# Antibody Fv mutations against an XRE family transcriptional regulator

The target is an XRE family transcriptional regulator from Caldicellulosiruptor, or possibly one domain of it.

Target sequence: MVGKKLRELRIQKRLSQQQLAKIAGVPQSTIWYIESENRNPTIKTMKRLATALGVSIEEFLDSETKEMITNGSQKND

Starting Fv, numbered sequentially along each chain: VH: QVQLVQSGAEVKKPGASVKLSCKASGFTFLDYFISWVRQAPGQGLEWMGEIYPKYGIKNYAQKFQGRVTITADTSTSTAYMELSSLRSEDTAVYYCARLDHDDRYGRGSYNKNVLGSWGQGTLVTVSS VL: DIQMTQSPSSLSASVGDKVTITCHASQGISKRLAWYQQKPGKAPKPLIYAASNLDSGVPSRFSGGGSGADYTLTISSLQPEDFATYYCQQSNGVTMTFGQGTKVEIK

Structure prediction before any mutation:
Amino acid sequence: MVGKKLRELRIQKRLSQQQLAKIAGVPQSTIWYIESENRNPTIKTMKRLATALGVSIEEFLDSETKEMITNGSQKND
Amino acid sequence: QVQLVQSGAEVKKPGASVKLSCKASGFTFLDYFISWVRQAPGQGLEWMGEIYPKYGIKNYAQKFQGRVTITADTSTSTAYMELSSLRSEDTAVYYCARLDHDDRYGRGSYNKNVLGSWGQGTLVTVSS
Amino acid sequence: DIQMTQSPSSLSASVGDKVTITCHASQGISKRLAWYQQKPGKAPKPLIYAASNLDSGVPSRFSGGGSGADYTLTISSLQPEDFATYYCQQSNGVTMTFGQGTKVEIK
Repeated sequence: MVGKKLRELRIQKRLSQQQLAKIAGVPQSTIWYIESENRNPTIKTMKRLATALGVSIEEFLDSETKEMITNGSQKND
Repeated sequence: QVQLVQSGAEVKKPGASVKLSCKASGFTFLDYFISWVRQAPGQGLEWMGEIYPKYGIKNYAQKFQGRVTITADTSTSTAYMELSSLRSEDTAVYYCARLDHDDRYGRGSYNKNVLGSWGQGTLVTVSS
Repeated sequence: DIQMTQSPSSLSASVGDKVTITCHASQGISKRLAWYQQKPGKAPKPLIYAASNLDSGVPSRFSGGGSGADYTLTISSLQPEDFATYYCQQSNGVTMTFGQGTKVEIK
């Protein structure tokens, strides 16, 4: 559900995937994969996206997503 | 080519609701925010809210939170705005407008962000 | 919601005058600002997007500028068809807001 929330927050700010990627300092493909729900984001990536969107990291997350990230968290770059 | 055709004038009593329609043609309805903007007689423009039809994403001005509901019917390319608990100060011309953008790929990009195409306006009169 | 304040509320000018209208936002809006022209009985017409870009078909006597919280619309040499009301609008926030308008009248 992170992908759906990311897309909603991005569109509410009237940003393209490319624009958000540029602001967040991540590849556009990373945003595309997260929004298509093909990839769980790392905590590092979530922090970058939250900062770029001007929201707290917790606004992205429901309880299941927070639990999944915490339980499956690894350092990925 | 781009057209936004609005429903006809309405006369309402205080406390009633009104639901206005805005039928779009000449563009891909799913890929554009549709805003609702009103203007009371002799007054300025007041943005009320918007909808992005593809995902049902809505933004409402704080002033209208709780009284306005904006919806879209993607099968008819029609946006709707419903305003409840009408008062005399709600007497205005109500416009729908399309938010223009430069996203060639339809991924919800809005660098341009200007209301480029407007409906003809719908007069709503609220009187006792 | 981000508040937008225009100055002046109205002005009188003659054909050929230079006219400057200002718009102040309650916070920085990163040049996400549009200007509109409206004549009586008509829907607004876009003039400028992204603070300084002329919309299609807008005469070059119109120009926009500014950054942060402070923006301007300039008409370099006022023409008879420019007597109208002008609005700024920000799109930086989740919500959009218009300024209260500036009426440009013939002197």

All structures and binding outcomes here are computed predictions, not assay measurements.

## CDR-H3 and neighbouring loops

Trial 1 mutates H to F at position H:101 and G to D at position H:108 (H: and L: mark the binder's heavy and light chains; unprefixed residues are the target's). In terms of predicted binding, the pair makes the binder superior to the starting design. Neither original CDR-H3 residue holds a steady contact. H:F101 packs against R14 and L15, while H:D108 forms a salt bridge with K22, rests on Q19 and hydrogen-bonds to Q18 through its backbone. H:D103 also gains a salt bridge with R10 and packing on I11. Added nonpolar surface and charge pairing may both help. This design becomes the template, the basis for subsequent trials.

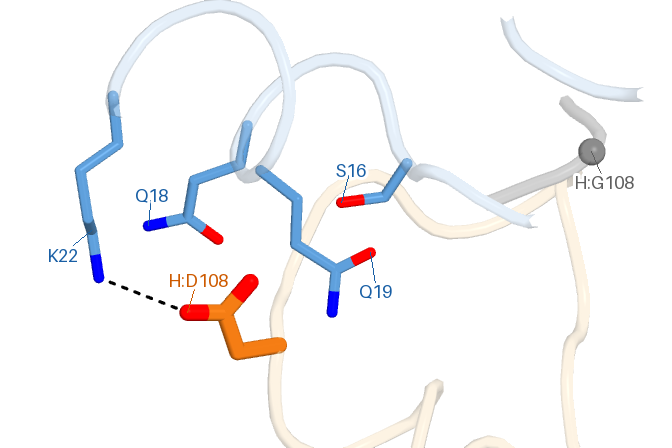
G to D at position H:108 near S16, Q18, Q19 and K22, with the old binder overlaid on the new pose (old residue gray, new orange, target blue). The close-ups each come from a single predicted structure, whose polar contacts are dashed; the description keeps to bonds found in a majority of the models.

Trial 2 models F to M at position H:33, D to H at H:108, N to Q at H:113 and S to Q at L:91, and these appear to impair binding. H:M33 still packs on I11 and R14, but H:H108 loses the aspartate's contacts, including the K22 salt bridge. Both glutamines give up hydrogen bonds with R14. These polar losses plausibly explain the decline, and the template stands.

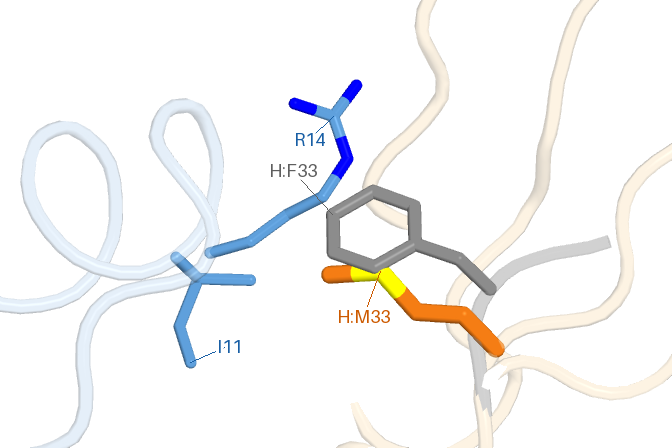
F to M at position H:33, beside I11 and R14.

Trial 3 mutates Y to K at position H:55 and F to Y at H:101. According to the structural model, binding decreases greatly. H:Y101 keeps its packing and adds a hydrogen bond to the L15 backbone. In CDR-H2, H:K55 loses the tyrosine's packing on R7 and I11. A flexible cation probably suits this arginine-bearing helix face poorly, though its effect is not isolated.

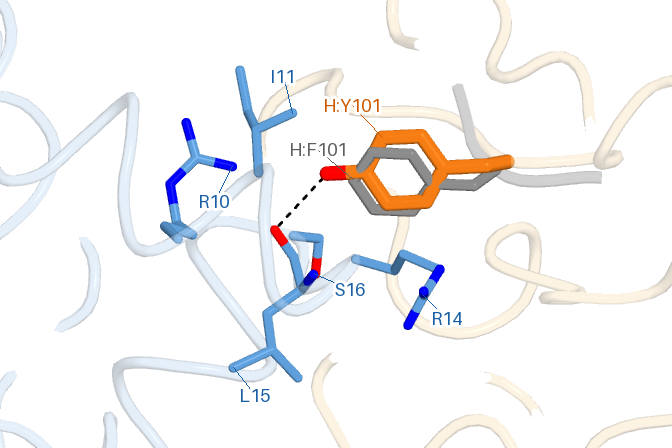
F to Y at position H:101, with R10, I11, R14, L15 and S16.

Trial 4 combines F to I at position H:33, L to W at H:99, F to H at H:101 and S to A at L:91. For predicted binding, the result is far inferior to the template. All four original residues contact R14, and the variant has no reliable pose. Reshaping so much of the arginine's surroundings may disrupt its fit.

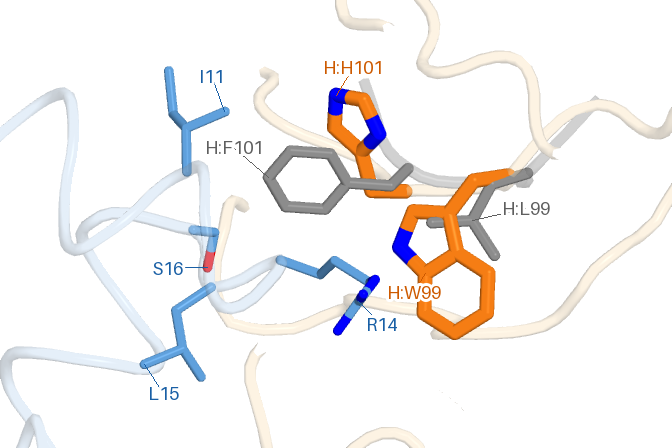
F to H at position H:101 and L to W at H:99, overlaid on the template pose near I11, R14, L15 and S16.

## The CDR3 loops along R10 to Q19

Trial 5 models G to N at position H:106 and N to D at H:113, which appear to leave binding essentially unaffected. H:N106 replaces the glycine's backbone-to-backbone bond to Q18 with a side-chain bond and packing. H:D113 loses the hydrogen bond to the R14 backbone, consistent with a carboxylate lacking a donor. Gain and loss may cancel, and neither mutation is kept.

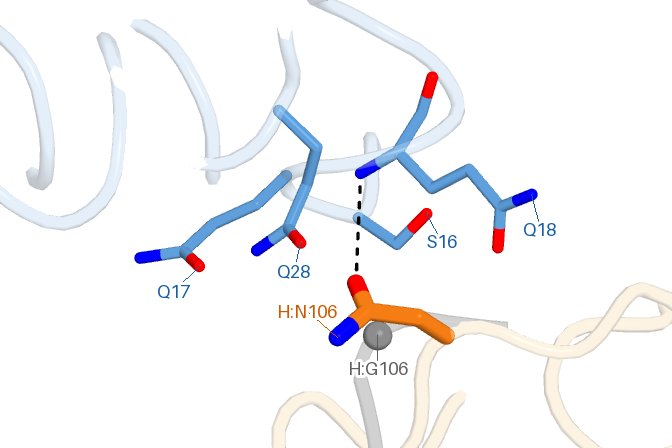
G to N at position H:106, with S16, Q17, Q18 and Q28.

Trial 6 mutates D to N at position H:103 and N to R at L:92. In the structural model, binding stays about the same. H:N103 trades the R10 salt bridge for a hydrogen bond and still packs on I11, suggesting that the charge is dispensable. Position L:92 only grazes K13 either way, and L:S91 loses its bond to R14. The template is unchanged.

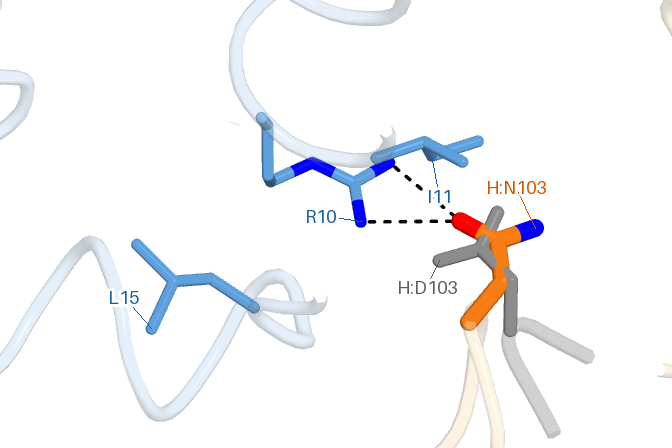
D to N at position H:103, with R10, I11 and L15.

Trial 7 combines L to I at position H:99, Y to R at H:105, G to T at H:106 and V to T at L:94. In predicted binding, this design is superior and becomes the template. L:T94 retains the valine's Q12 packing and backbone bond to R14, and now packs on K13 too. Threonine's similar shape and greater polarity may suit this polar stretch. H:K58 gains a backbone bond to Q12, H:I99 still packs on R14, and H:R105 makes no lasting contact. However, H:T106 loses the Q18 bond, and L:R32 and L:S91 lose bonds to R14, so the contacts only partly explain the gain.

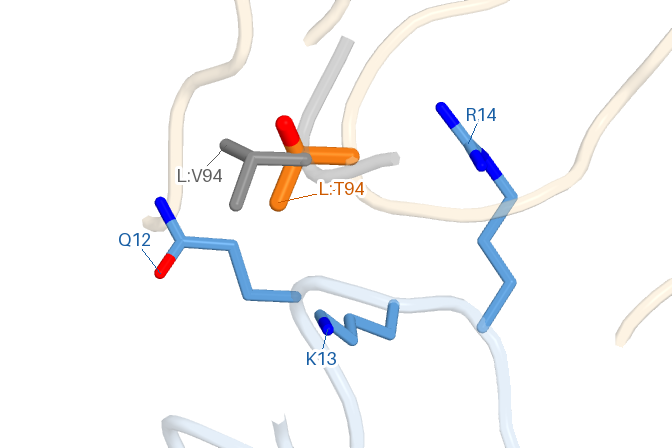
V to T at position L:94, with Q12, K13 and R14.

Trial 8 models T to V at position H:106 and N to T at H:111, and these appear to enhance binding. Both positions previously only brush the target. H:V106 now forms backbone-to-backbone bonds with Q17 and Q18 and packs on Q17. H:T111 hydrogen-bonds to Q19 and the R14 backbone while packing on S16 and Q19. H:D108 gains a backbone bond to S16, and H:N113 packs on R14 as H:I99 loses that packing. The compact, branched side chains probably let CDR-H3 settle closer to the target backbone. Both mutations enter the template.

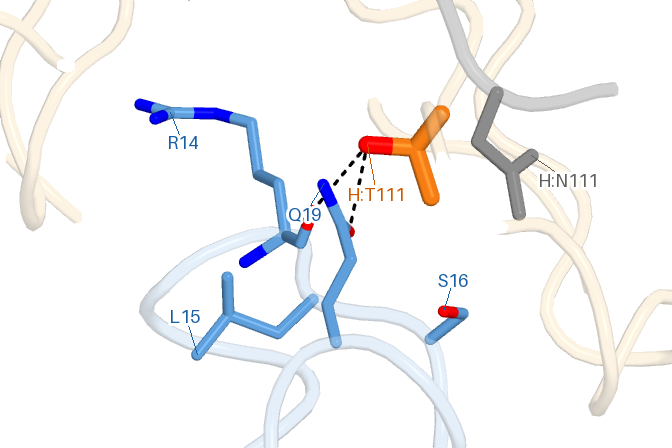
N to T at position H:111, with R14, L15, S16 and Q19.

## Loops surrounding I11, R14 and L15

Trial 9 mutates F to W at position H:33 and I to N at H:57. According to the model, binding decreases sharply, and no dependable pose emerges. In the template, H:F33 lies on I11 and R14, and H:I57 on E8, I11 and Q12. A bulkier ring and a polar amide may both fit poorly around I11.

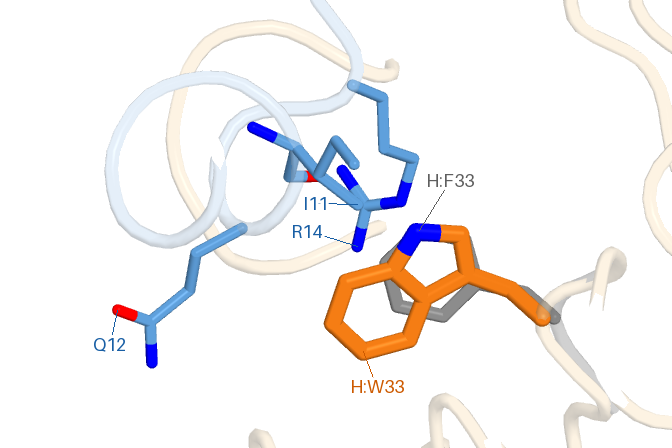
F to W at position H:33, overlaid on the template pose near I11, Q12 and R14.

Trial 10 pairs F to I at position H:33 with R to S at H:107, making predicted binding far inferior to the template's. H:I33 loses I11 and scarcely reaches R14, and contacts elsewhere with E8, Q12 and Q17 disappear. Because H:R107 only skims Q18 and Q28 before serine loses touch altogether, the missing CDR-H1 ring is the likelier cause.

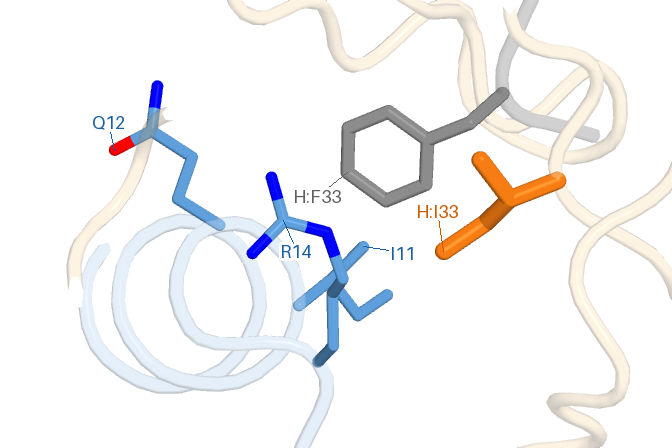
F to I at position H:33, with I11, Q12 and R14.

Trial 11 models V to G at position H:114 and R to W at L:32, which appear to impair binding severely. L:W32 packs on L15 and Q19, which the arginine only grazes, and H:I99 regains R14. Yet H:V106 loses its Q18 bond, and H:T111 its R14 bond and S16 packing. Position H:114 has no steady contact in either form. The bulky indole or the flexible glycine may unsettle CDR-H3.

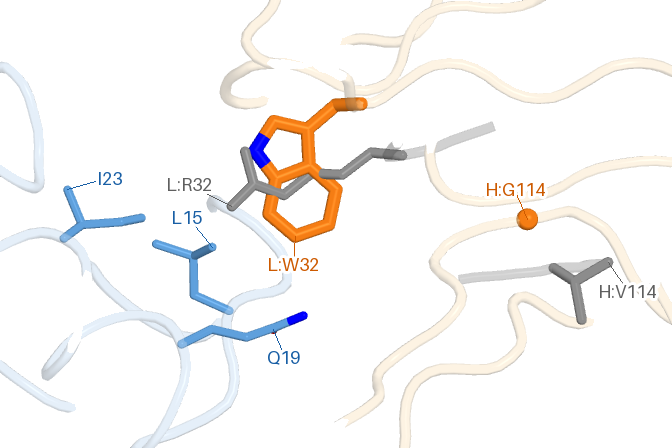
R to W at position L:32 and V to G at H:114, with L15, Q19 and I23.

Trial 12 mutates E to L at position H:50 and I to G at H:99. Modelled binding decreases greatly, with no reliable pose. H:E50 forms a salt bridge with R14, whereas H:I99 hardly touches it. Leucine probably leaves the enclosed arginine without a charge partner, and glycine may also loosen CDR-H3.

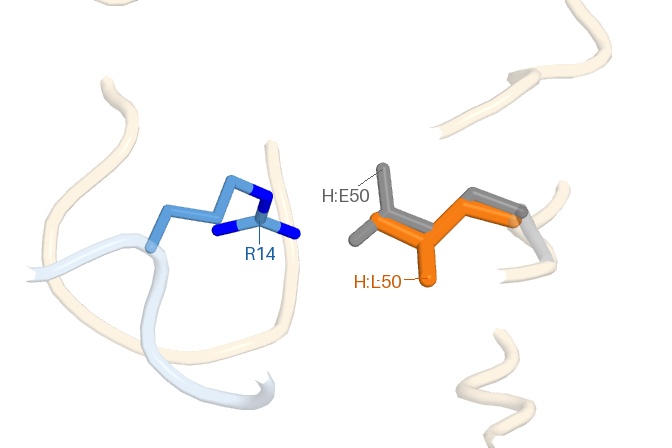
E to L at position H:50, overlaid on the template pose near R14.

Trial 13 combines E to N at position H:50 with Y to Q at H:55. The binder's predicted binding is far inferior, and its placement is uncertain. Asparagine is shorter than glutamate and cannot form the R14 salt bridge. Glutamine lacks the ring that lies across R7, E8 and I11. Either loss could matter.

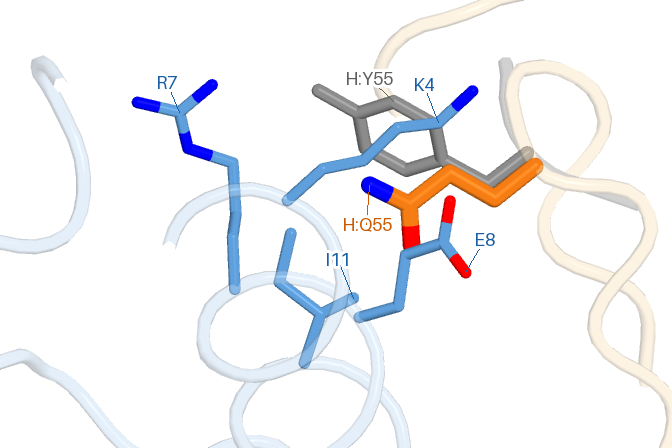
Y to Q at position H:55, overlaid on the template pose near K4, R7, E8 and I11.

Trial 14 models E to N at position H:50 with R to K at L:32, and these appear to impair binding heavily, again without a trustworthy pose. The light-chain mutation preserves charge at a site that only brushes L15, Q19 and I23. Suspicion therefore falls on the loss of H:E50, although it is never mutated alone.

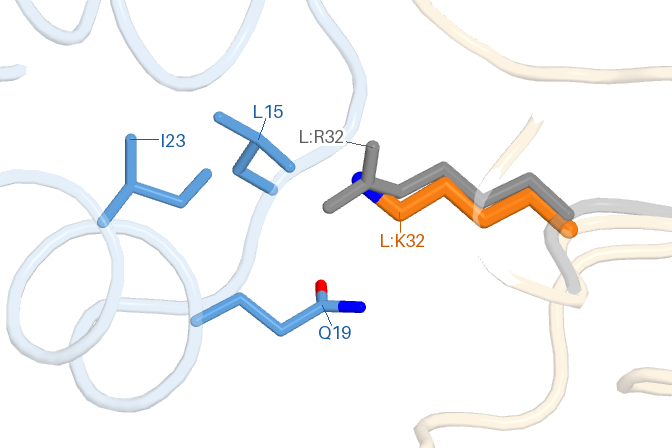
R to K at position L:32, overlaid on the template pose near L15, Q19 and I23.

## Contacts around Q12 and R14

Trial 15 mutates N to Q at position H:59 and G to W at L:93. According to the model, binding decreases greatly. H:Q59 keeps the bond to the Q12 backbone but exchanges the side-chain bond for packing. L:W93 keeps its backbone bond to R14 and adds packing on K13. These modest changes do not explain so large a drop; strain from replacing a CDR-L3 glycine is one possibility.

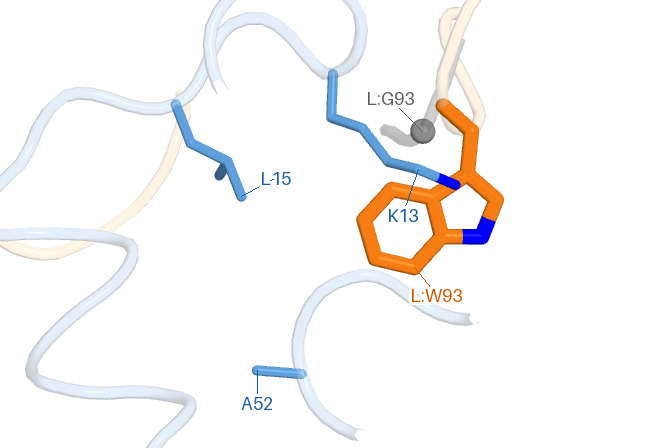
G to W at position L:93, with K13, L15 and A52.

Trial 16 pairs I to T at position H:57 with T to D at L:94. Predicted binding is far inferior to the template's, and no pose is dependable. Threonine offers less nonpolar surface to E8, I11 and Q12. Aspartate puts a charge, which may be costly to bury, where valine and threonine both pack against Q12.

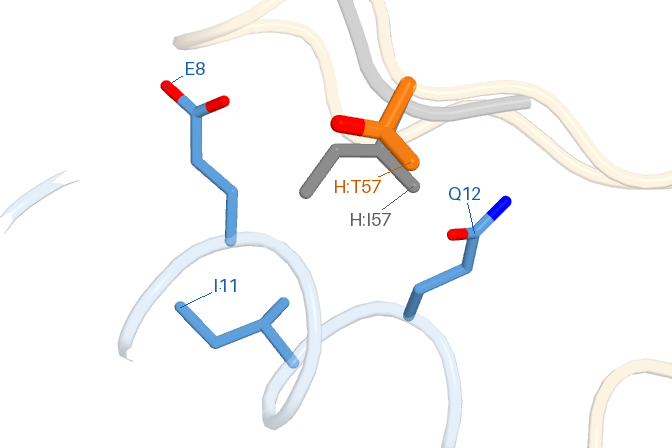
I to T at position H:57, overlaid on the template pose near E8, I11 and Q12.

Trial 17 models F to S at position H:101 and T to I at H:111, which appear to impair binding severely. H:S101 loses the ring's packing on I11, R14 and L15. H:I111 packs on R14, L15 and S16 and bonds to Q19 through its backbone, but has no hydroxyl for the R14 bond. CDR-H2 also loses contacts with E8 and Q12. New contacts from H:E50, H:S109 and H:Y110 apparently do not compensate.

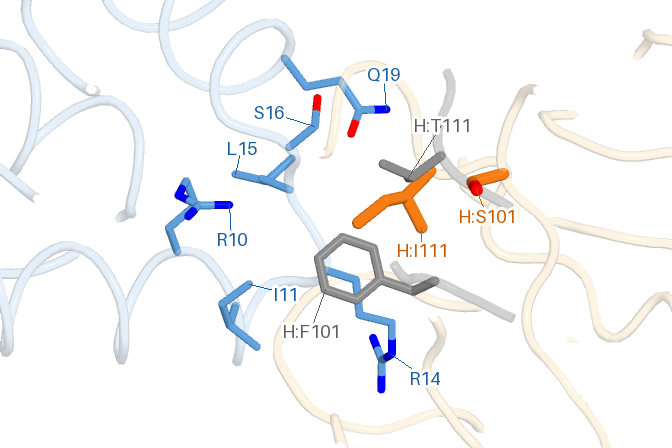
T to I at position H:111 and F to S at H:101, with R10, I11, R14, L15, S16 and Q19.

Trial 18 combines F to L at position H:33, N to L at H:59, T to S at H:111 and T to I at L:95. In the model, binding decreases greatly. H:L33 keeps R14 but loses I11, and H:L59 packs on Q12 without the amide's hydrogen bonds. H:S111 only grazes R14 and Q19, suggesting that threonine's methyl helps position its hydroxyl. L:I95 loses a marginal R14 contact, and other packing on E8, I11 and Q12 lapses.

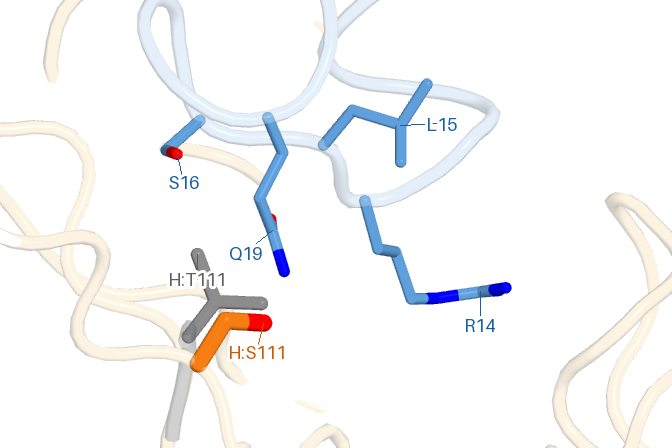
T to S at position H:111, with R14, L15, S16 and Q19.

## The resulting interface

The best design is the trial 8 template, which has a confidently modelled interface and far better predicted binding than the start. It carries H:I99, H:F101, H:R105, H:V106, H:D108, H:T111 and L:T94.

Final sequence: VH: QVQLVQSGAEVKKPGASVKLSCKASGFTFLDYFISWVRQAPGQGLEWMGEIYPKYGIKNYAQKFQGRVTITADTSTSTAYMELSSLRSEDTAVYYCARIDFDDRRVRDSYTKNVLGSWGQGTLVTVSS VL: DIQMTQSPSSLSASVGDKVTITCHASQGISKRLAWYQQKPGKAPKPLIYAASNLDSGVPSRFSGGGSGADYTLTISSLQPEDFATYYCQQSNGTTMTFGQGTKVEIK

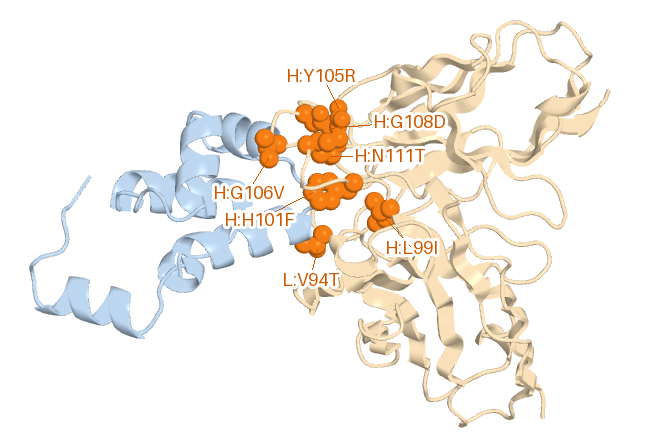
The final complex, with the target pale blue, the binder pale orange and side chains that differ from the start as orange spheres.

Because mutations are made in groups, individual preferences remain inferences. The predictions favor enclosing R14, with an acidic partner at H:50, phenyl rings at H:33 and H:101, packing from H:N113 and L:M96, and backbone bonds from L:G93 and L:T94. Around I11 they favor aromatic or nonpolar side chains: H:Y52, H:Y55 and H:I57. Q12 suits the short amide of H:N59. Along S16 to Q19, they favor compact, branched H:V106 and H:T111, with H:D108 bonding through its backbone. Near R10, either aspartate or asparagine appears acceptable at H:103.

The predictions disfavor neutralizing H:50, replacing the rings at H:33, H:55 or H:101, making H:57 polar, and placing tryptophan at L:32 or L:93. Extra local packing is a poor trade when the hydrogen bonds along Q12 to Q19 are lost.